Student: The target is the bacterial toxin HigB-1: MIQSFADKDSRAFFEGKRVRRLERVAGPLVRKLTQLDEADELRDLASVPGNRLERLHTGEYSIRVNQQMRIVFRWTDEGPSHVKVEDYH

The starting nanobody is: EVQLVESGGGLVQPGGSLRLSCAASGGTISSYIIGWFRQAPGKEREFVAAILASSGYTAYADSVKGRFTISADNSKNTAYLQMNSLKPEDTAVYYCAKGLSKFGSDWGQGTLVTVSS

The two are predicted to dock like this:
Amino acid sequence: MIQSFADKDSRAFFEGKRVRRLERVAGPLVRKLTQLDEADELRDLASVPGNRLERLHTGEYSIRVNQQMRIVFRWTDEGPSHVKVEDYH
Amino acid sequence: EVQLVESGGGLVQPGGSLRLSCAASGGTISSYIIGWFRQAPGKEREFVAAILASSGYTAYADSVKGRFTISADNSKNTAYLQMNSLKPEDTAVYYCAKGLSKFGSDWGQGTLVTVSS
């Protein structure tokens, strides 16, 4: 279960609000945030090939939303935290 | 601001179908992501399906994929959950809500679906 968000746009989207910068990825984003919220273990995310689960240099993890966007998060004992939707770079 | 009211629940045999409705007032559903959730007795509330009503993008829980279809009719300001091939495990109170969070204070009374022979 998602514990926290790192930015207001990602939280607003998860709470059901229309977020302009996320509109073009809204469909995949609904699916990916739902998968993240339902995950009990990192392996639940890793088993989905389209997620392309990676461990970043910062110790955070990422899953792919599309070719241009990803979800970055920390993994804790209570679940994912500091969740944010961002462009690749 | 937007208020959502569920309806369409009932008793149905295994293999049967029901269509649930999520009627909105005080706002337009095209401004929101509409989610369906369910809670069986003694269990935690779980995600079922969601739609971004403006575009028709959808997502489903794995347990309902291929059997349930979420849709929206913006002219009626209503989202629908078509439930086919119902199983006893689908027995629950069904809720519609704004967003993807299983938690919040904005939940209605829900609509009871009972799948039993």

Tutor: All structures and binding effects here are predicted by computation rather than measured.

Student: Numbering each chain sequentially, what does Y32L/K98H do to the nanobody? Tyr32 in CDR1 grazes the toxin's Gly16, and Lys98 in CDR3 rests against it.

Tutor: Predicted affinity is essentially unchanged, so the starting design remains the current lead. Leu32 has no steady contact, and His98 brushes the toxin's Glu15 and Gly16. Binder Ser31 and Ile33 lose backbone hydrogen bonds, while Lys102 gains contact with the toxin's Met1, perhaps compensating.

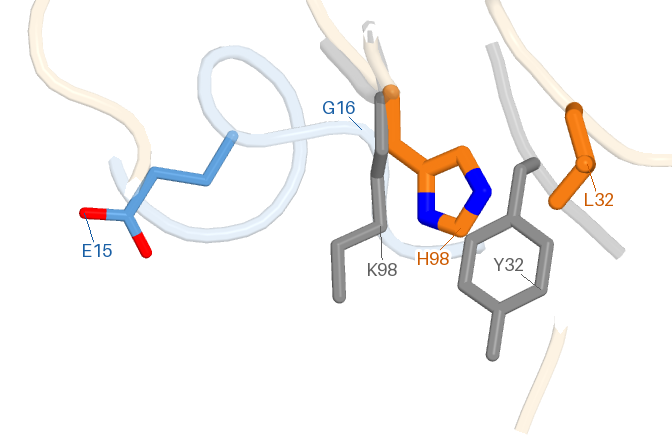
Y32L/K98H near target Glu15 and Gly16, with old side chains gray, new ones orange and target residues blue. These views use one predicted model apiece and draw its polar contacts as dashes; some don't hold up in repeat predictions, and the text doesn't count them.

Student: And A59W? Ala59 in CDR2 lightly touches the toxin's Val30 and Arg31.

Tutor: It is predicted to destabilize the complex. Trp59 lies against target Ala26, Gly27 and Val30, hydrogen bonding to the backbone of the first two. But binder Phe47 loses its contact with Thr34, and Tyr57 with Gly27, so the bulky ring probably displaces its neighbors.

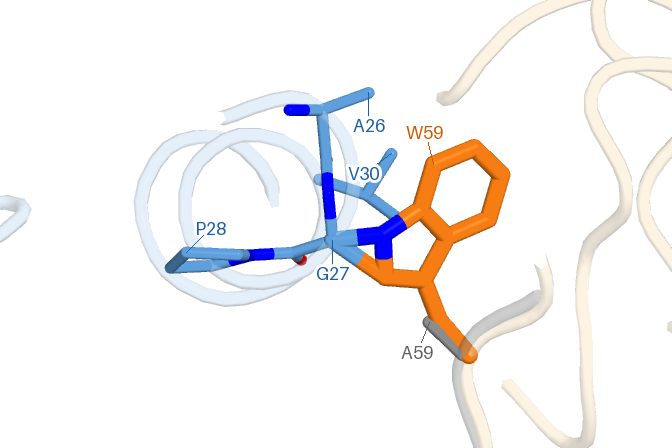
A59W near target Ala26, Gly27, Pro28 and Val30, with the old binder overlaid on the new pose.

Student: Ala50, also in CDR2, just reaches the toxin's Val30. What about A50I?

Tutor: That variant is expected to be a weaker binder. Ile50 packs against Val30, and binder Leu100 gains contact with target Leu33. These added contacts don't explain the result.

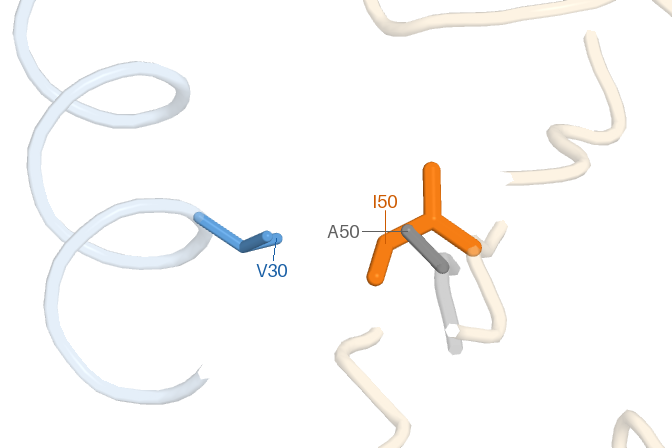
A50I beside target Val30.

Student: How does S30D fare in CDR1, where Ser30 skims the toxin's Arg18?

Tutor: The calculation has no real preference. Asp30 also only skims Arg18, apparently too loosely for the opposite charges to help.

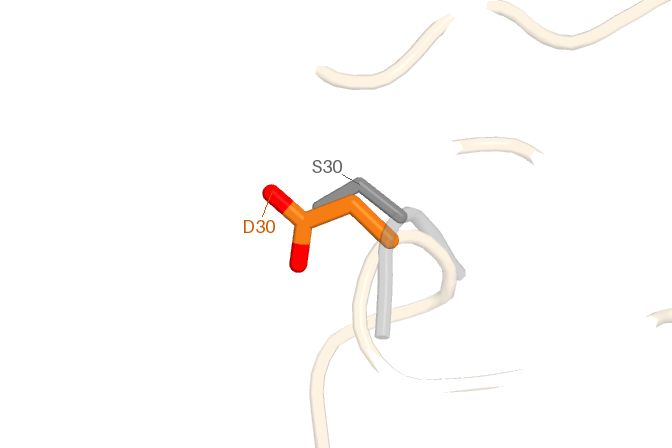
S30D, with no target residue close enough to draw.

Student: What if Y32S removes the ring that grazes the toxin's Gly16?

Tutor: Predicted affinity stays about level. Ser32 keeps the same faint contact, suggesting that the ring contributes little.

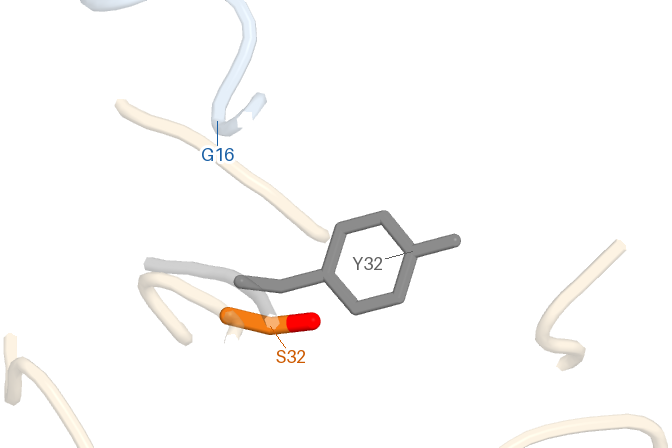
Y32S near target Gly16.

Student: And Y32W, putting a larger ring by that glycine?

Tutor: It is expected to bind about as well as the current lead. Trp32 still only grazes Gly16, so size seems unimportant at this position.

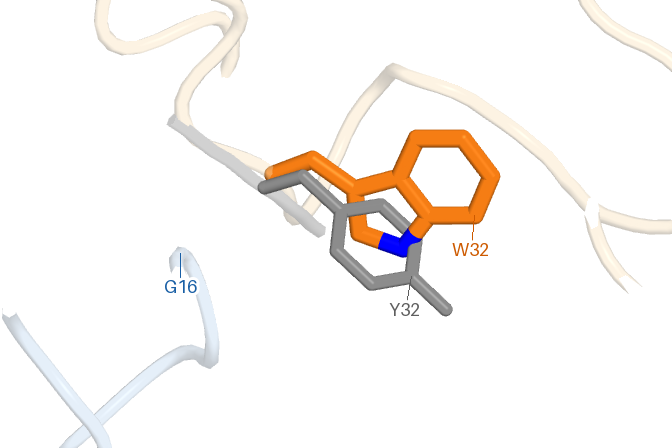
Y32W near target Gly16.

Student: What about K98N/S101I in CDR3? Lys98 sits against the toxin's Gly16, and Ser101 against its Phe14.

Tutor: The calculation strongly disfavors the pair. No reliable binding pose emerges, so I can't describe new contacts or say which change is responsible.

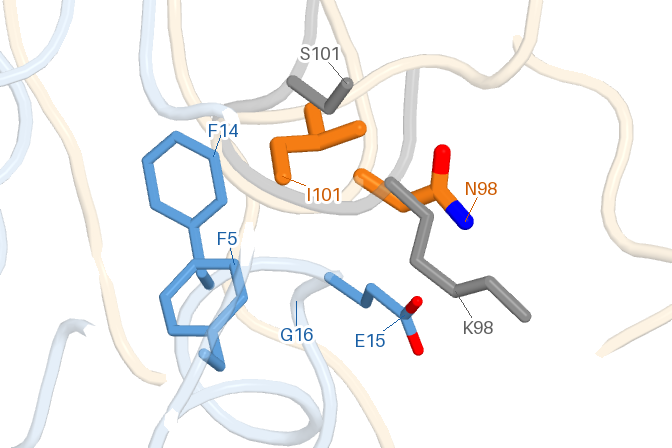
K98N/S101I with target Phe5, Phe14, Glu15 and Gly16.

Student: Between them, Gly99 lightly touches the toxin's Phe14, Glu15 and Gly16. What does G99D do?

Tutor: Predicted affinity is far lower, and the pose becomes uncertain. A side chain may crowd this close approach to the toxin, and a negative charge could also repel Glu15.

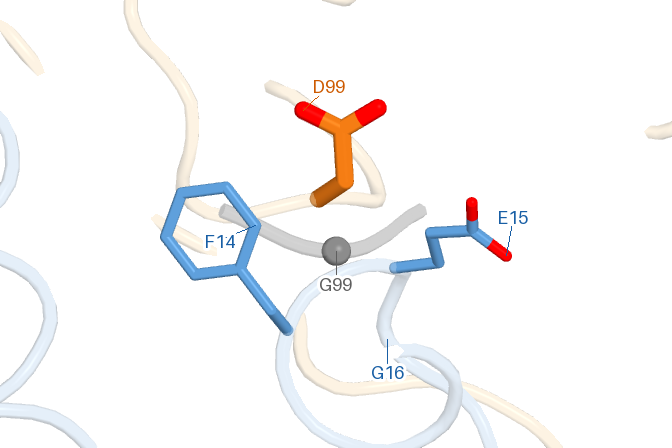
G99D with target Phe14, Glu15 and Gly16.

Student: Lys102 in CDR3 forms a salt bridge with the toxin's Glu38. How does K102P compare?

Tutor: A weaker binder is expected. Pro102 loses the bridge and only brushes target Met1 and Asp37. The charge may not be the issue, since proline also constrains the loop and has no backbone NH to donate a hydrogen bond.

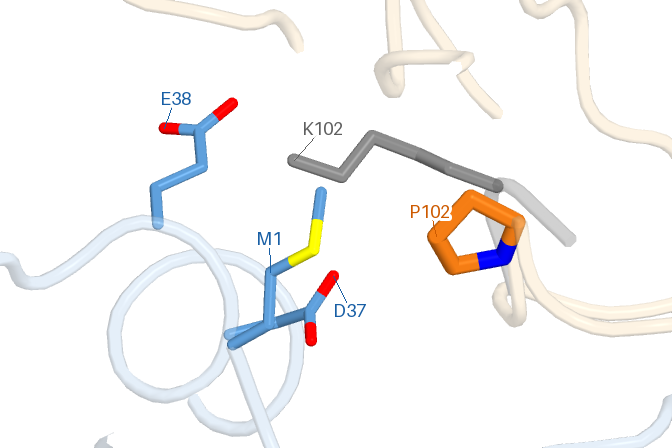
K102P near target Met1, Asp37 and Glu38.

Student: What about L100R? Leu100 in CDR3 nestles against the toxin's Phe14 and Val30, with a backbone-to-backbone hydrogen bond to Phe14.

Tutor: It is predicted to destabilize the complex greatly, leaving no dependable pose. Leucine suits that hydrophobic patch, whereas burying arginine's charge there would probably be costly.

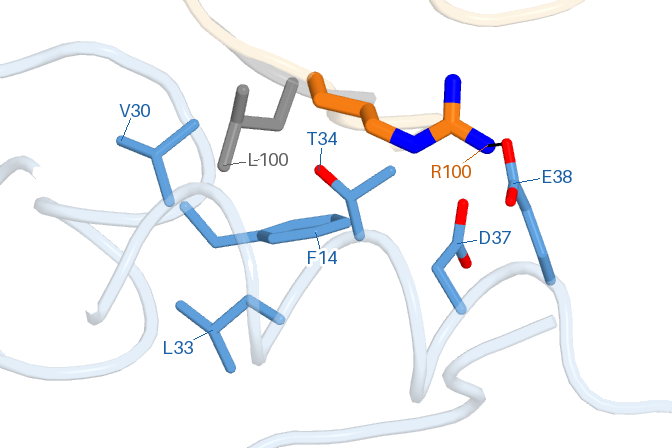
L100R with target Phe14, Val30, Leu33, Thr34, Asp37 and Glu38.

Student: And S31R/S101Y? Ser31 in CDR1 hydrogen bonds to the toxin's Arg18, backbone to backbone, while Ser101 contacts its Phe14.

Tutor: This variant is disfavored by the calculation, and its placement is uncertain. Repulsion from Arg18 or crowding by the tyrosine could contribute, but the pair doesn't separate them.

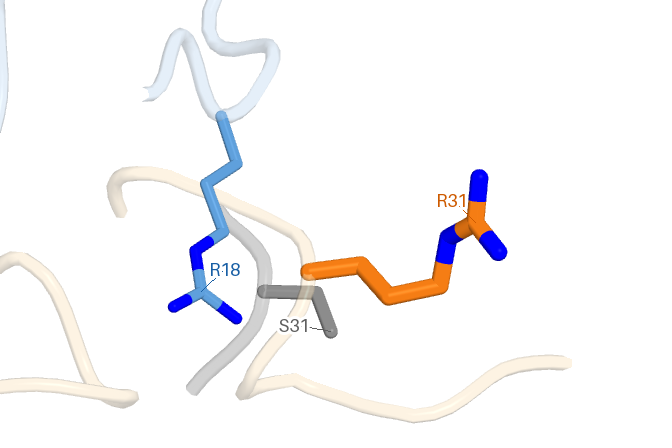
S31R, from the S31R/S101Y variant, near target Arg18.

Student: How about S31D/G99H? That replaces the serine bonded to the toxin's Arg18 and the glycine skirting its Phe14 through Gly16.

Tutor: Predicted affinity is lower, again without a trustworthy pose. Histidine may need more room than glycine leaves, though this variant alone can't assign the blame.

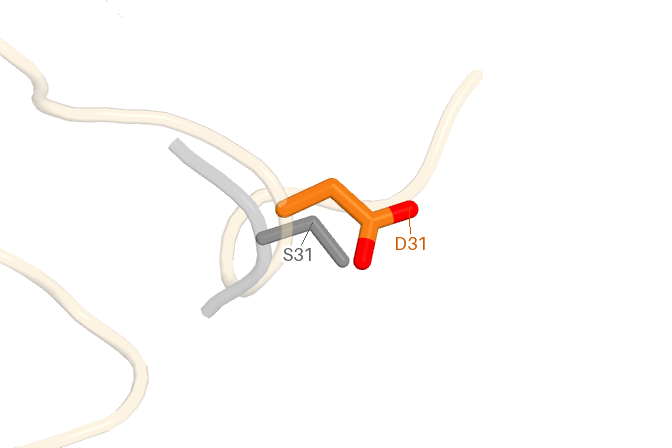
S31D, from the S31D/G99H variant, with no target residue close enough to draw.

Student: What happens with S31D/Y57I? Ser31 has that backbone bond to Arg18, and Tyr57 in CDR2 leans on the toxin's Gly27.

Tutor: The pair is predicted to stabilize the complex and becomes the current lead. Asp31 only brushes target Gly16 and Arg18, without the backbone bond, and Ile57 just reaches Gly27. These lighter contacts don't explain the gain, and neither change can be credited alone.

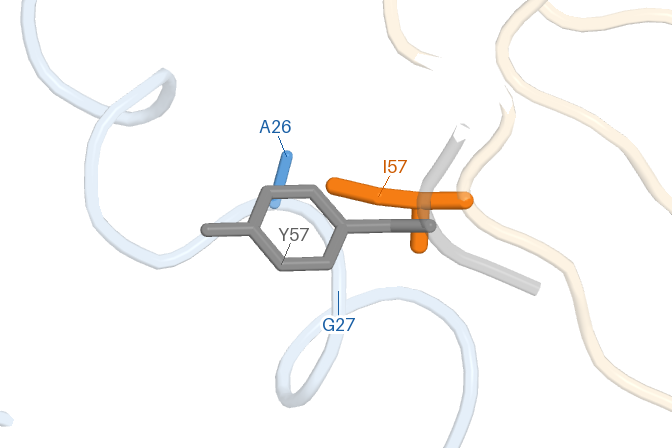
Y57I, from the S31D/Y57I variant, near target Ala26 and Gly27.

Student: Phe103 in CDR3 lies against the toxin's Met1. What does F103R do?

Tutor: It is expected to make a stronger binder, so it joins the current lead. Arg103 keeps the Met1 contact and adds a hydrogen bond to the backbone of target Ile2. Arginine probably suits this spot because its long stem can pack while its tip donates hydrogen bonds.

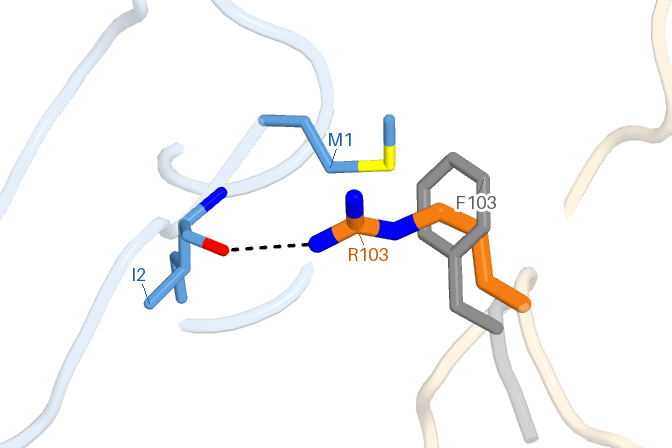
F103R beside target Met1 and Ile2.

Student: And Y32T/R103Y? Tyr32 now grazes the toxin's Gly16 and Arg18, while Arg103 engages its Met1 and Ile2.

Tutor: The calculation disfavors this variant. Thr32 grazes only Gly16, and Tyr103 keeps Met1 but loses the Ile2 bond. Binder Ser54 also loses its hydrogen bond and packing with target Arg18. Earlier tolerance at position 32 points toward R103Y, but threonine could matter too.

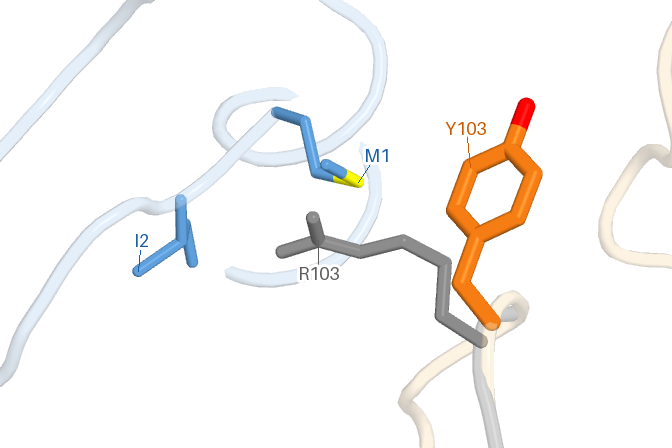
R103Y, from the Y32T/R103Y variant, beside target Met1 and Ile2.

Student: What about K102L, replacing the lysine that pairs with the toxin's Glu38?

Tutor: Predicted affinity is higher, and this becomes the current lead. Leu102 packs against Glu38, and its backbone hydrogen bonds to target Asp37. The backbone of framework Phe47 gains a bond to Glu38, although Arg103 loses its bond to Ile2. The salt bridge appears dispensable, and leucine may supply packing while preserving the backbone NH that proline lacks.

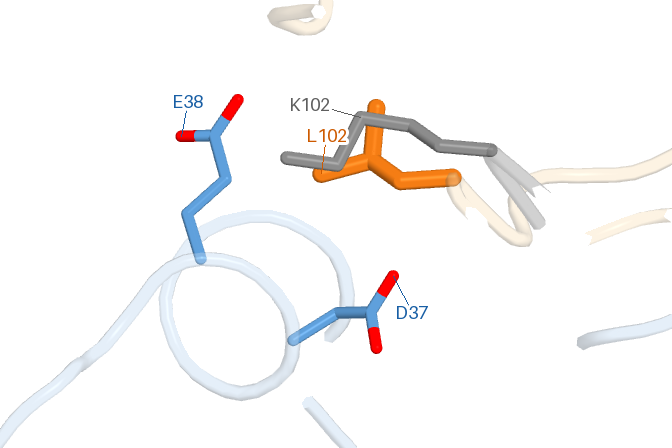
K102L beside target Asp37 and Glu38.

Student: Ser30 still skims the toxin's Arg18. How does S30T fare?

Tutor: The complex is predicted to be about equally stable, so serine stays. Thr30 makes the same marginal contact, as might be expected at the edge of an interface.

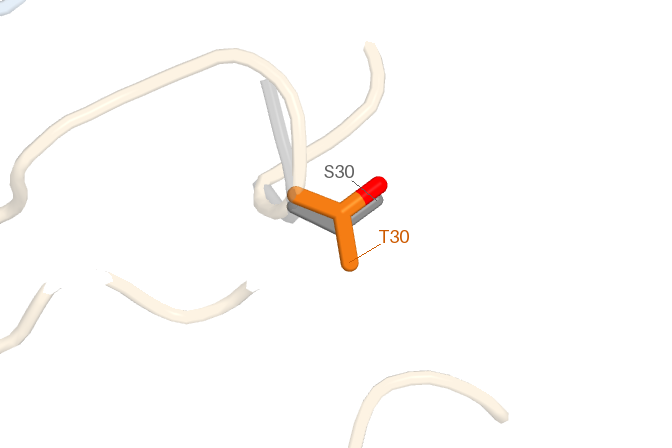
S30T, with no target residue close enough to draw.

Student: And G99H by itself, where glycine skirts the toxin's Phe14, Glu15 and Gly16?

Tutor: It is expected to be a weaker binder. His99 packs against Glu15, but binder Lys98 loses its contact with Gly16. Together with G99D, this suggests that the loop fits best with no side chain here.

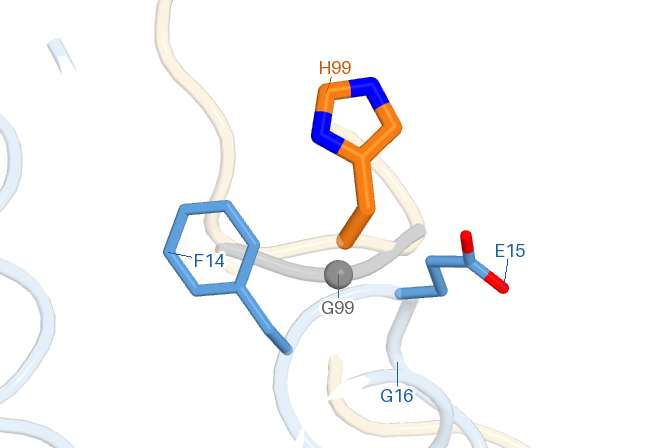
G99H with target Phe14, Glu15 and Gly16.

Student: Which design comes out best overall?

Tutor: The one carrying S31D/Y57I/K102L/F103R. Its predicted affinity is far higher than the starting nanobody's, and its interface is modelled with confidence.

Its sequence is: EVQLVESGGGLVQPGGSLRLSCAASGGTISDYIIGWFRQAPGKEREFVAAILASSGITAYADSVKGRFTISADNSKNTAYLQMNSLKPEDTAVYYCAKGLSLRGSDWGQGTLVTVSS

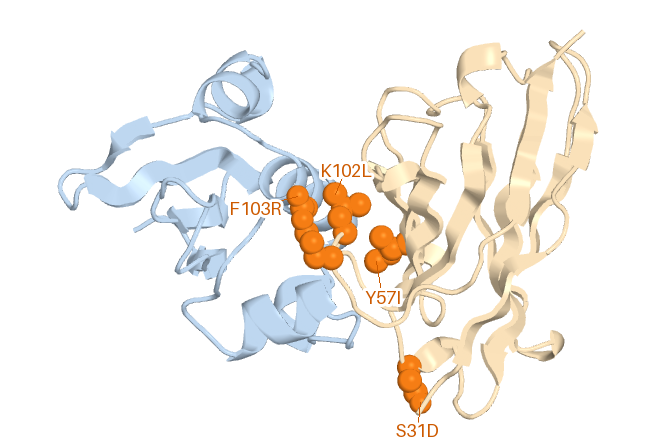
The final complex, with the target pale blue, the binder pale orange and the changed side chains as orange spheres.

Student: So what does this toxin want from a binder?

Tutor: The predictions favor a hydrophobic center secured by backbone hydrogen bonds. Binder Leu100 packs against target Phe13, Phe14, Val30 and Thr34, and bonds to the Phe14 backbone. Binder Ile33 covers Phe13 and Gly16, bonding to the Gly16 backbone, while Phe47 rests on Val30 and Thr34. Around that center, binder Leu52 and Ile57 meet Ala26, and Ser54 hydrogen bonds to Arg18.

In CDR3, the calculation prefers glycine at 99, leucine at 102 beside target Asp37 and Glu38, and arginine at 103 against Met1. Asp31 and Ile57 are supported only as a pair, and binder positions 30 and 32 seem tolerant.

The predictions argue against enlarging the binder's Ala50, Ala59 or Gly99, putting arginine at 100 or proline at 102, and the paired changes that replace Ser101. Extra contacts alone are a poor guide, since Trp59 and Ile50 both add some while lowering predicted affinity.